The target is UPF0235 protein HKO70_01645 from Acidimicrobiia.

Target sequence: MADPLRFEVRVRPRARSTSVGGTWGPADALVVSVTAPAVDGQGNRAVLKLLASALHVRPRQLSIASGAHHRSKVIELSDPPPGTRDRLEHLRVDPG

Starting nanobody, numbered sequentially along the chain: QVQLQESGGGLVQAGGSLRLSCAASGSISNIKYTGWYRQAPGKEREFVAGIFSTGRTSYADSVKGRFTISRDNAKNTVYLQMNSLKPEDTAVYYCAVILRRPDGEPGFYRSTAPYWGQGTQVTVSS

Predicted starting complex, target first:
């Protein structure tokens, strides 16, 4: 059973399409782009679903540790598969 | 605006070692990732090893335990130490660099397309 992994994301609302990639701010928060405002429960579920797909994990492994009502969030991934940290780094540097 | 110079390739017998270098120059203050890739005749280019600006490294399964990627920030050079070489490692080896660039709004960044080197030939004889 692997220790939980926490990482920062920044939600980019009102994007042309959904995506995961790029960074925001000095902490290199992973950018999650959504087409609608994403500071409520349905928006949060959409963010977690996109992250699960990008990281190749199940949505139930992901939760919001902080920032549920803010665009800057800390995400927790329980039982991360091997290579998850490498996948996060690749998502941060993906040119899109 | 980014120039990459690979060096260190050559002919070596199986079981031998080589160290490849990728020296970067130009507009290089925002490198997020440097990777080594290889292409054998008749095959597609494949990932070998990579190093992120954070220091994290990643390796293809076929080279784990034999190859080591490292970085010398003072020289803006990334190395690939290749040990226990096999004839299957014969290929042209390329380095690629990905830079961080601003993405419109303040504080948002994305990456450039990769900048590629010219390649260096590695030939491993049996």
């Amino acid at each position: 059973m692997a220790d939980p992994l926490r990482f920062e994301v920044r939600v980019r609302p009102r994007a042309r399409s959904t995506s995961v990639g790029g960074t925001w701010g000095p902490a290199d928060a992973l950018v999650v782009s959504v087409t609608a405002p994403a500071v409520d429960g349905q928006g949060n579920r959409a963010v977690l679903k996109l992250l699960a797909s990008a990281l190749h994990v199940r949505p139930r492994q992901l939760s919001i540790a902080s920032g549920a009502h803010h665009r800057s969030k800390v995400i927790e991934l329980s039982d991360p598969p091997p290579g998850t940290r490498d996948r996060l780094e690749h998502l941060r540097v993906d040119p899109g | 605006q980014v120039q990459l110079q690979e060096s260190g390739g050559g002919l070596v017998q199986a079981g031998g070692s080589l160290r490849l270098s990728c020296a970067a120059s130009g507009s290089i203050s925002n490198i997020k990732y440097t990777g080594w890739y290889r292409q054998a005749p008749g095959k597609e280019r494949e990932f070998v090893a990579g190093i992120f600006s954070t220091g994290r490294t990643s390796y293809a399964d076929s080279v784990k335990g034999r190859f080591t990627i490292s970085r010398d920030n003072a020289k803006n050079t990334v190395y690939l130490q290749m040990n226990s070489l096999k004839p299957e490692d014969t290929a042209v080896y390329y380095c690629a660099v990905i830079l961080r660039r601003p993405d419109g709004e303040p504080g948002f960044y994305r990456s450039t397309a990769p900048y590629w080197g010219q390649g260096t030939q590695v030939t491993v004889s049996s």

All structures and outcomes here are computed, and none comes from an experiment.

What happens with R56G and S58Y in the binder's CDR2, where Arg56 forms a salt bridge with target Asp86 and lies against Arg85 and Glu89, and Ser58 grazes Asp86 and His90?

Prediction: The candidate comes out far behind the starting design, which remains the incumbent. Gly56 makes no lasting contact, while Tyr58 meets target Asp86, Arg87 and His90. The binder shifts, and its Asp103 loses a salt bridge to target Arg12. The new contacts apparently cannot offset the losses.

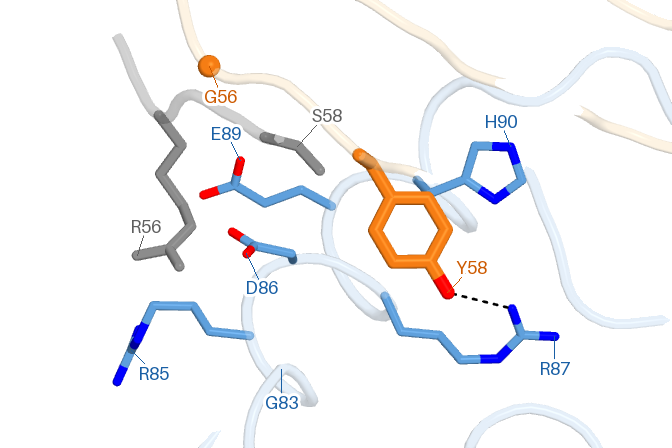
R56G and S58Y near target Arg85, Asp86, Arg87, Glu89 and His90, with old side chains gray, new ones orange and target residues blue. These views use one predicted model apiece and draw its polar contacts as dashes; a bond that most other predictions lack is treated as absent in the text.

How do E105Q and A113L fare in CDR3, where the binder's Glu105 pairs with target Arg12 and its Ala113 brushes Pro95?

Prediction: Predicted affinity falls sharply, and the candidate cannot be placed reliably on the target. Glutamine lacks the charge that attracts Arg12, a plausible cause, though the bulkier leucine could also contribute.

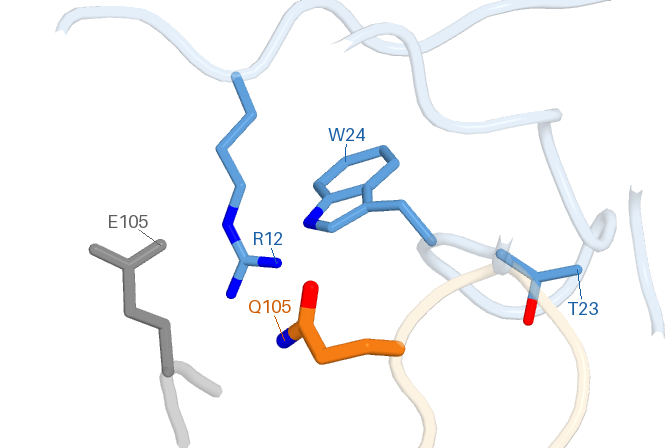
E105Q overlaid on the incumbent's pose, with target Arg12, Thr23 and Trp24.

What about D103L alone, given that the binder's Asp103 holds target Arg12 through a salt bridge and a backbone hydrogen bond?

Prediction: This candidate lands far behind, with its placement uncertain. Leucine cannot pair with a positive charge, so the result suggests that an acid facing Arg12 matters even with binder Glu105 still present.

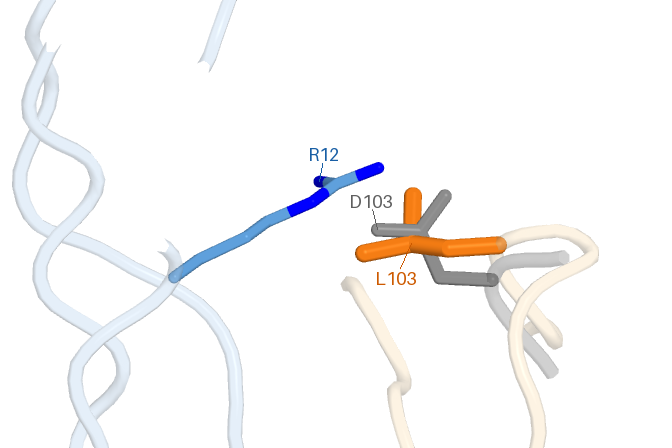
D103L beside target Arg12.

What does I98D do in CDR3, where the binder's Ile98 makes only glancing contact with target Val93?

Prediction: Affinity is predicted to drop steeply, and no dependable binding position emerges. So light a contact hardly explains this. A charge may be costly beside the nonpolar valine, or isoleucine may help support the loop.

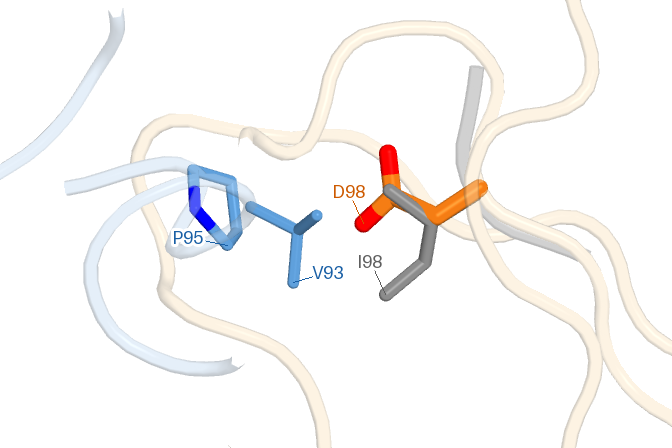
I98D overlaid on the incumbent's pose, near target Val93 and Pro95.

How does the binder respond to G107D and A113G, when Gly107 shares a main-chain hydrogen bond with target Gly25 and Ala113 skims Pro95?

Prediction: The pair comes out well behind, without a trustworthy arrangement on the target. Aspartate may add unwelcome size and charge where the backbones meet, and the new glycine may loosen CDR3. Their effects cannot be separated.

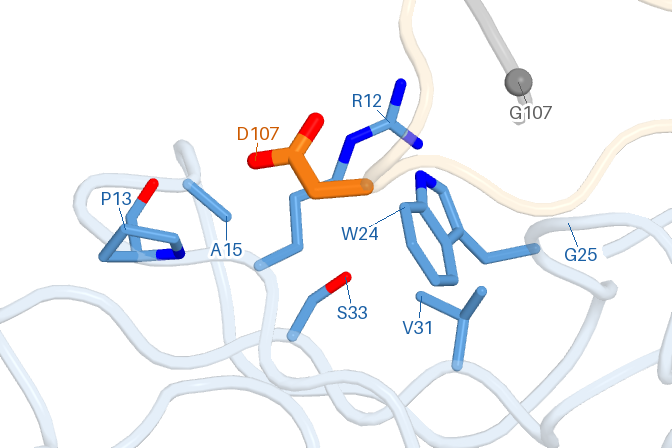
G107D overlaid on the incumbent's pose, with target Arg12, Trp24, Gly25 and Val31.

And G107Y with F108N, which changes both the glycine bonded to target Gly25 and the phenylalanine nestled against target Arg10, Arg12, Trp24 and Val31?

Prediction: Predicted affinity falls a long way, and the complex is poorly defined. Tyrosine could crowd the backbone contact, while asparagine is probably a poor substitute for a ring that covers tryptophan, valine and the arginine side chains.

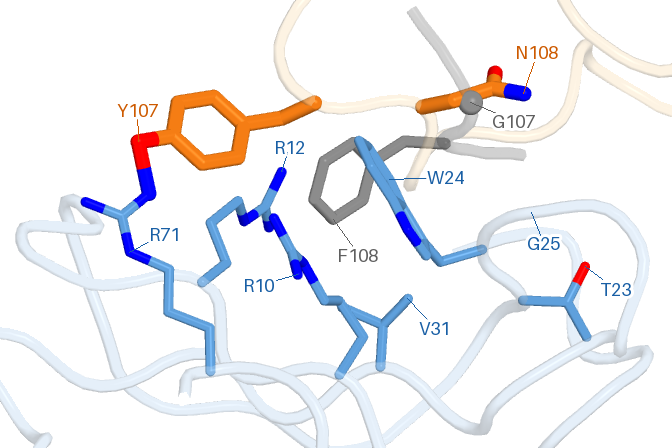
G107Y and F108N among target Arg10, Arg12, Trp24, Gly25 and Val31.

What follows from F108G and T112S, which remove the binder's ring from that patch around target Trp24 and trim a threonine at the edge of target Pro95?

Prediction: The incumbent stays far ahead, and where the candidate would sit is unclear. Losing the whole phenylalanine side chain seems the likelier cause, although neither mutation is tested alone.

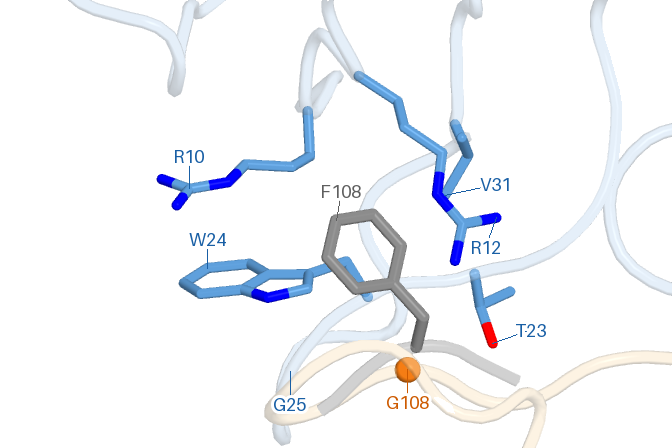
F108G overlaid on the incumbent's pose, with target Arg10, Arg12, Trp24 and Val31.

What is the effect of T57F in CDR2, where the binder's Thr57 only just reaches target Asp86?

Prediction: The candidate comes out behind. Phe57 is just as peripheral, so its ring adds little. Binder Arg56 switches its salt bridge from target Asp86 to Glu89, while Tyr33 gains and Ser111 loses packing against target Val93. The cost may come indirectly from these rearrangements.

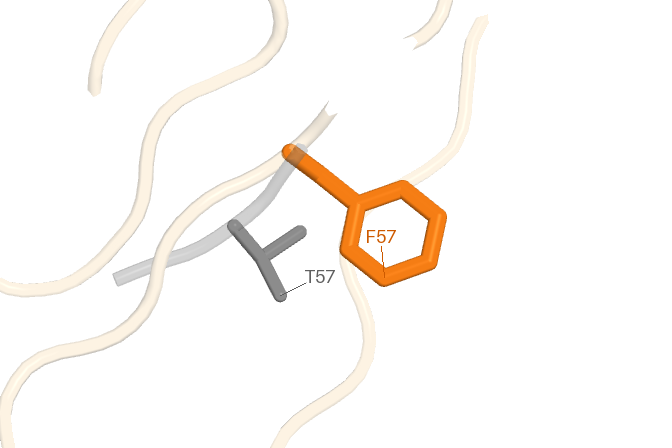
T57F, with no target residue near enough to be drawn.

How do F52Q and S111Y fare, when the binder's Phe52 rests on target Glu89, His90 and Val93, and its Ser111 hydrogen-bonds to the Val93 backbone and touches Pro95?

Prediction: There is a large fall in predicted affinity, with no convincing fit. Glutamine gives up an aromatic surface on the target's helix, and tyrosine may be too big for the serine's place. Either could be responsible.

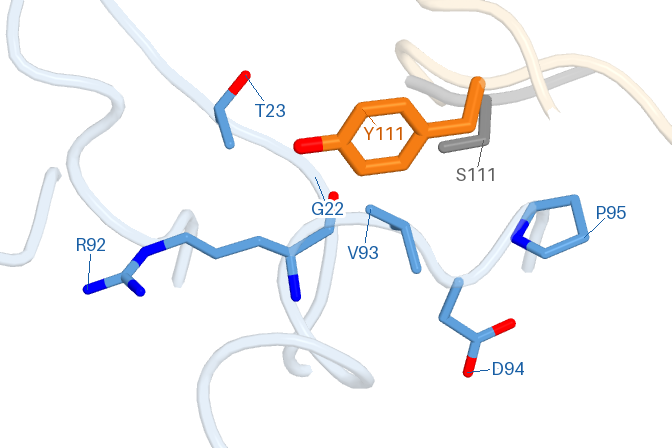
S111Y overlaid on the incumbent's pose, near target Arg92, Val93, Asp94 and Pro95.

What comes of R100Q and F108W in CDR3, where Arg100 forms a salt bridge with target Asp28 and Phe108 occupies the patch around target Trp24?

Prediction: This candidate trails by a wide margin, and its position is unresolved. Glutamine removes the charge pairing, and tryptophan, though aromatic, may outgrow the available space. The outcome does not distinguish between these explanations.

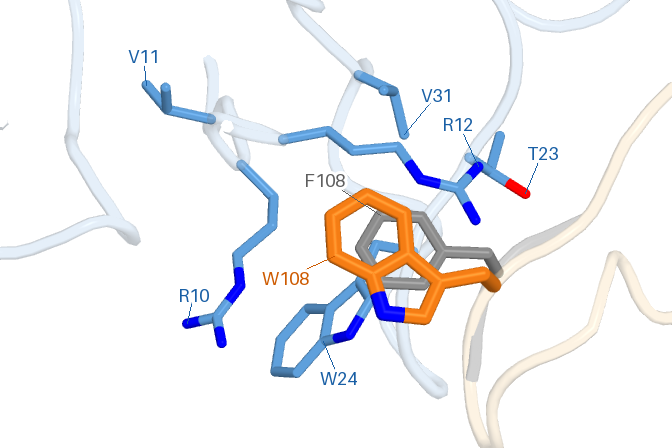
F108W with target Arg10, Arg12, Trp24 and Val31.

What does T54Y bring to CDR2, where the binder's Thr54 hydrogen-bonds to target Glu89?

Prediction: Modelled affinity falls heavily, and the binder finds no reliable seat. Tyrosine also has a hydroxyl, but carries it much farther from the backbone, so it probably cannot reproduce the threonine's close-range bond.

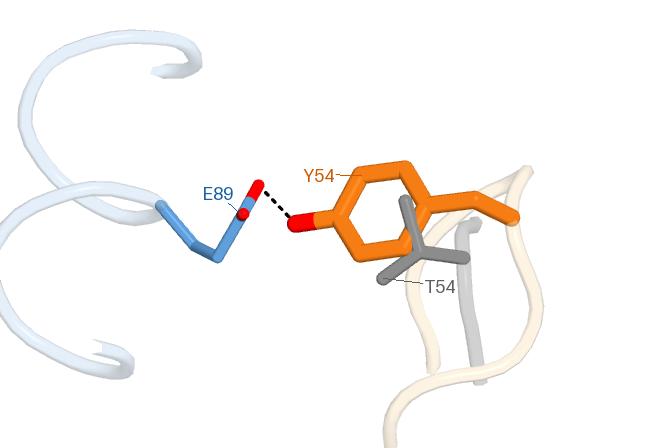
T54Y beside target Glu89.

What happens with K32L in CDR1, where the binder's Lys32 forms a salt bridge with target Asp28 and leans on Val93?

Prediction: The candidate comes out ahead and becomes the incumbent. Leu32 gives up the salt bridge but keeps the Val93 contact. Binder Ser53 now hydrogen-bonds to target Asp28, Arg101 bonds to the Pro95 backbone and Arg110 touches Gly21, though Phe52 loses His90. Leucine probably suits the nonpolar valine better, and the lysine's charge may be dispensable because binder Arg100 still pairs with Asp28.

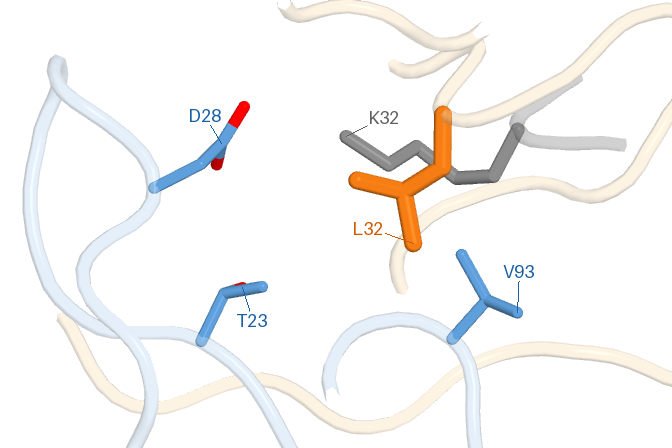
K32L with target Thr23, Asp28 and Val93.

With Leu32 carried forward, how do T54S and F108L fare, replacing a threonine that bonds to and rests against target Glu89 and the ring beside target Trp24?

Prediction: Predicted affinity falls far below the incumbent's, and the binding arrangement is in doubt. Serine keeps the hydroxyl and leucine stays hydrophobic, so shape may matter at one or both sites: a methyl group and a flat ring are lost.

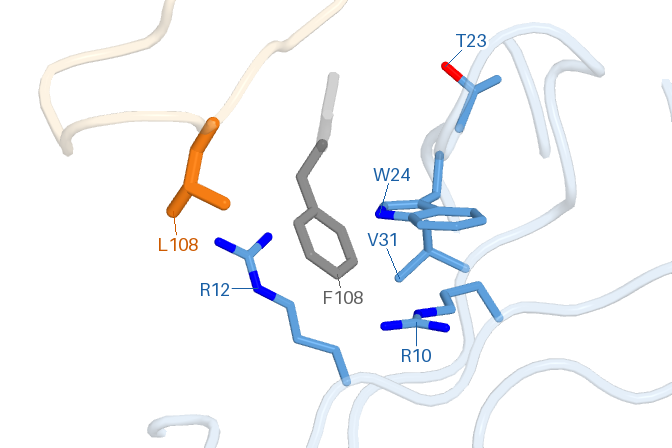
F108L overlaid on the incumbent's pose, with target Arg10, Arg12, Trp24 and Val31.

What about R56Y and A113S, when the binder's Arg56 pairs with target Asp86 and touches Glu89 but lies near the like-charged Arg85, and Ala113 has no persistent contact?

Prediction: Predicted affinity rises, making this the incumbent. Tyr56 lies across target Arg85, Asp86 and Glu89 and hydrogen-bonds to Asp86, while Ser113 makes no lasting contact. Binder Ser58 also bonds to Asp86, Phe52 regains His90 and Ile98 settles against Val93, although Asp103 loses its backbone bond to Arg12 and Arg110 leaves Gly21. Tyrosine plausibly covers the helix without repelling Arg85, but a contribution from Ser113 cannot be excluded.

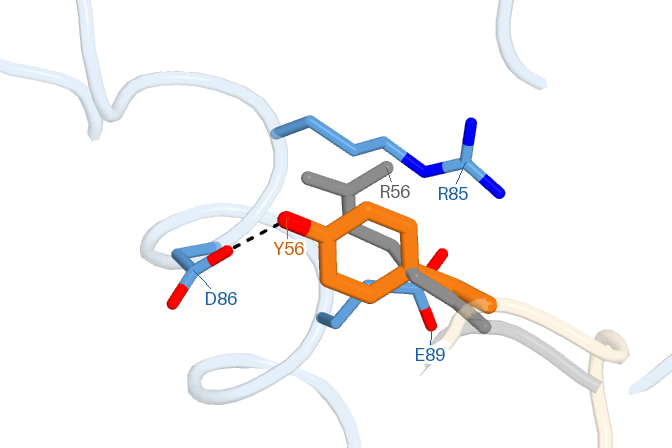
R56Y against target Arg85, Asp86 and Glu89.

On a binder now carrying Leu32, Tyr56 and Ser113, what do F108G and S113P do, given that Phe108 covers target Arg10, Arg12, Trp24 and Val31 and Ser113 holds on to nothing?

Prediction: The candidate finishes far behind. Gly108 only grazes target Arg12, and Pro113 forms no stable contact. Binder Glu105 loses its salt bridge to Arg12, while Leu32 picks up target Thr23. The ring may both bury the patch and steady its own loop, though proline could also distort CDR3.

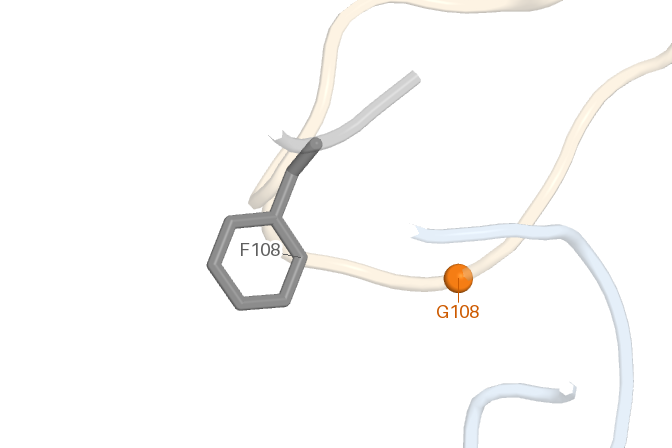
F108G with the earlier binder overlaid on the new pose, and no target residue near enough to be drawn.

How do F52N and F108Y turn out, changing the binder's rings against target Glu89, His90 and Val93 and against the Trp24 patch?

Prediction: Expected affinity drops substantially, and no well-defined complex results. Asparagine, like glutamine earlier, is a polar replacement that probably covers the helix poorly. Tyrosine adds only a hydroxyl at 108, and whether that is tolerated on its own remains unknown.

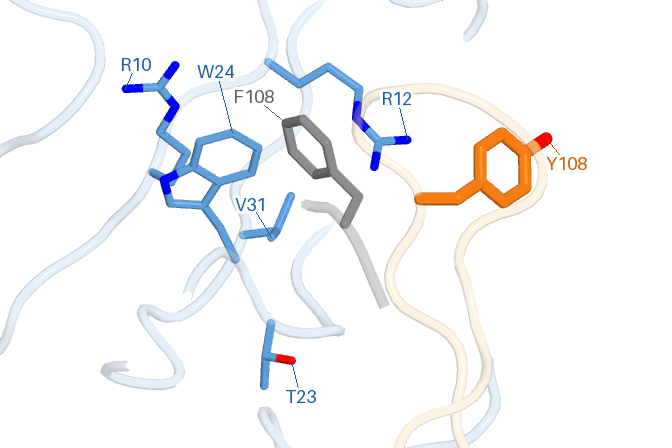
F108Y overlaid on the incumbent's pose, with target Arg10, Arg12, Trp24 and Val31.

What does G107A do to the binder's glycine that bonds, backbone to backbone, with target Gly25?

Prediction: The candidate comes out about level, so the incumbent is kept. Ala107 preserves the Gly25 bond and touches target Trp24, and binder Asp103 regains its backbone bond to Arg12. There seems to be room for a methyl group, but no clear benefit.

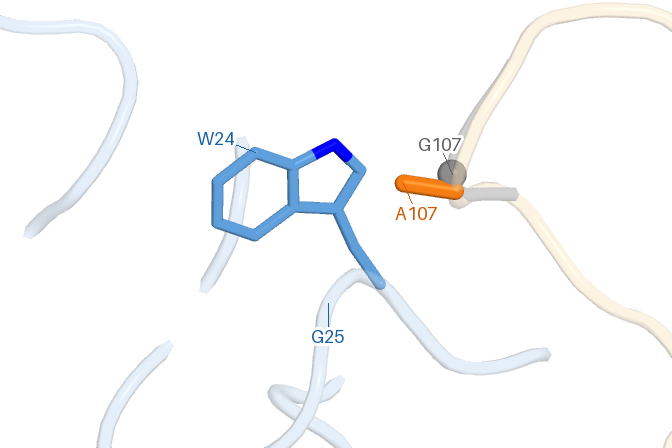
G107A beside target Trp24 and Gly25.

The best design overall carries K32L, R56Y and A113S. It comes out far ahead of the start in the prediction, with a confidently modelled interface.

Its sequence: QVQLQESGGGLVQAGGSLRLSCAASGSISNILYTGWYRQAPGKEREFVAGIFSTGYTSYADSVKGRFTISRDNAKNTVYLQMNSLKPEDTAVYYCAVILRRPDGEPGFYRSTSPYWGQGTQVTVSS

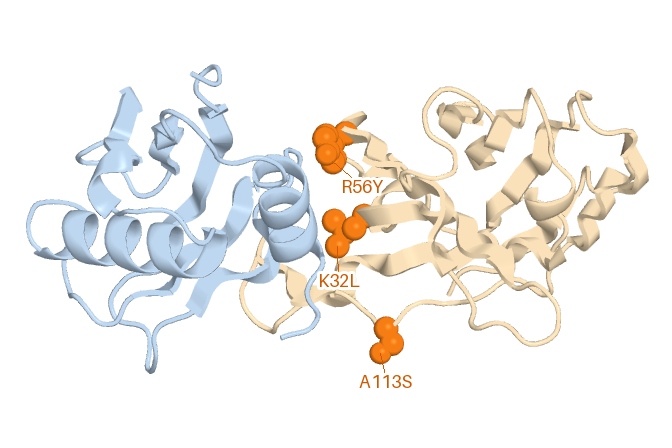
The whole final complex, with the target pale blue, the binder pale orange and the side chains that differ from the start as orange spheres.

Along the target's helix, the predictions favor nonpolar and aromatic binder residues: Leu32 and Ile98 against Val93, Phe52 over Glu89, His90 and Val93, and Tyr56 across Arg85, Asp86 and Glu89. Short hydroxyl-bearing side chains complete this face, with binder Thr54 bonding to target Glu89, Ser58 to Asp86, and Ser111 to the backbone of Val93 and Asp94.

On the neighbouring strands and loops, they favor binder Phe108 against target Arg10, Arg12, Trp24 and Val31, and the acids Asp103 and Glu105 facing Arg12. Target Asp28 is served by binder Arg100 and Ser53. Binder residues 107 and 109 make backbone bonds to target Gly25 and Thr23, and either glycine or alanine suits 107.

The clearest things to avoid, each from a single mutation, are leucine in place of the acid at 103, an acid at 98, and a bulky ring at 54 or, less severely, 57. The predictions also favor keeping Phe52 and Phe108, since every candidate that replaces either falls far behind, although each of those carries another mutation as well.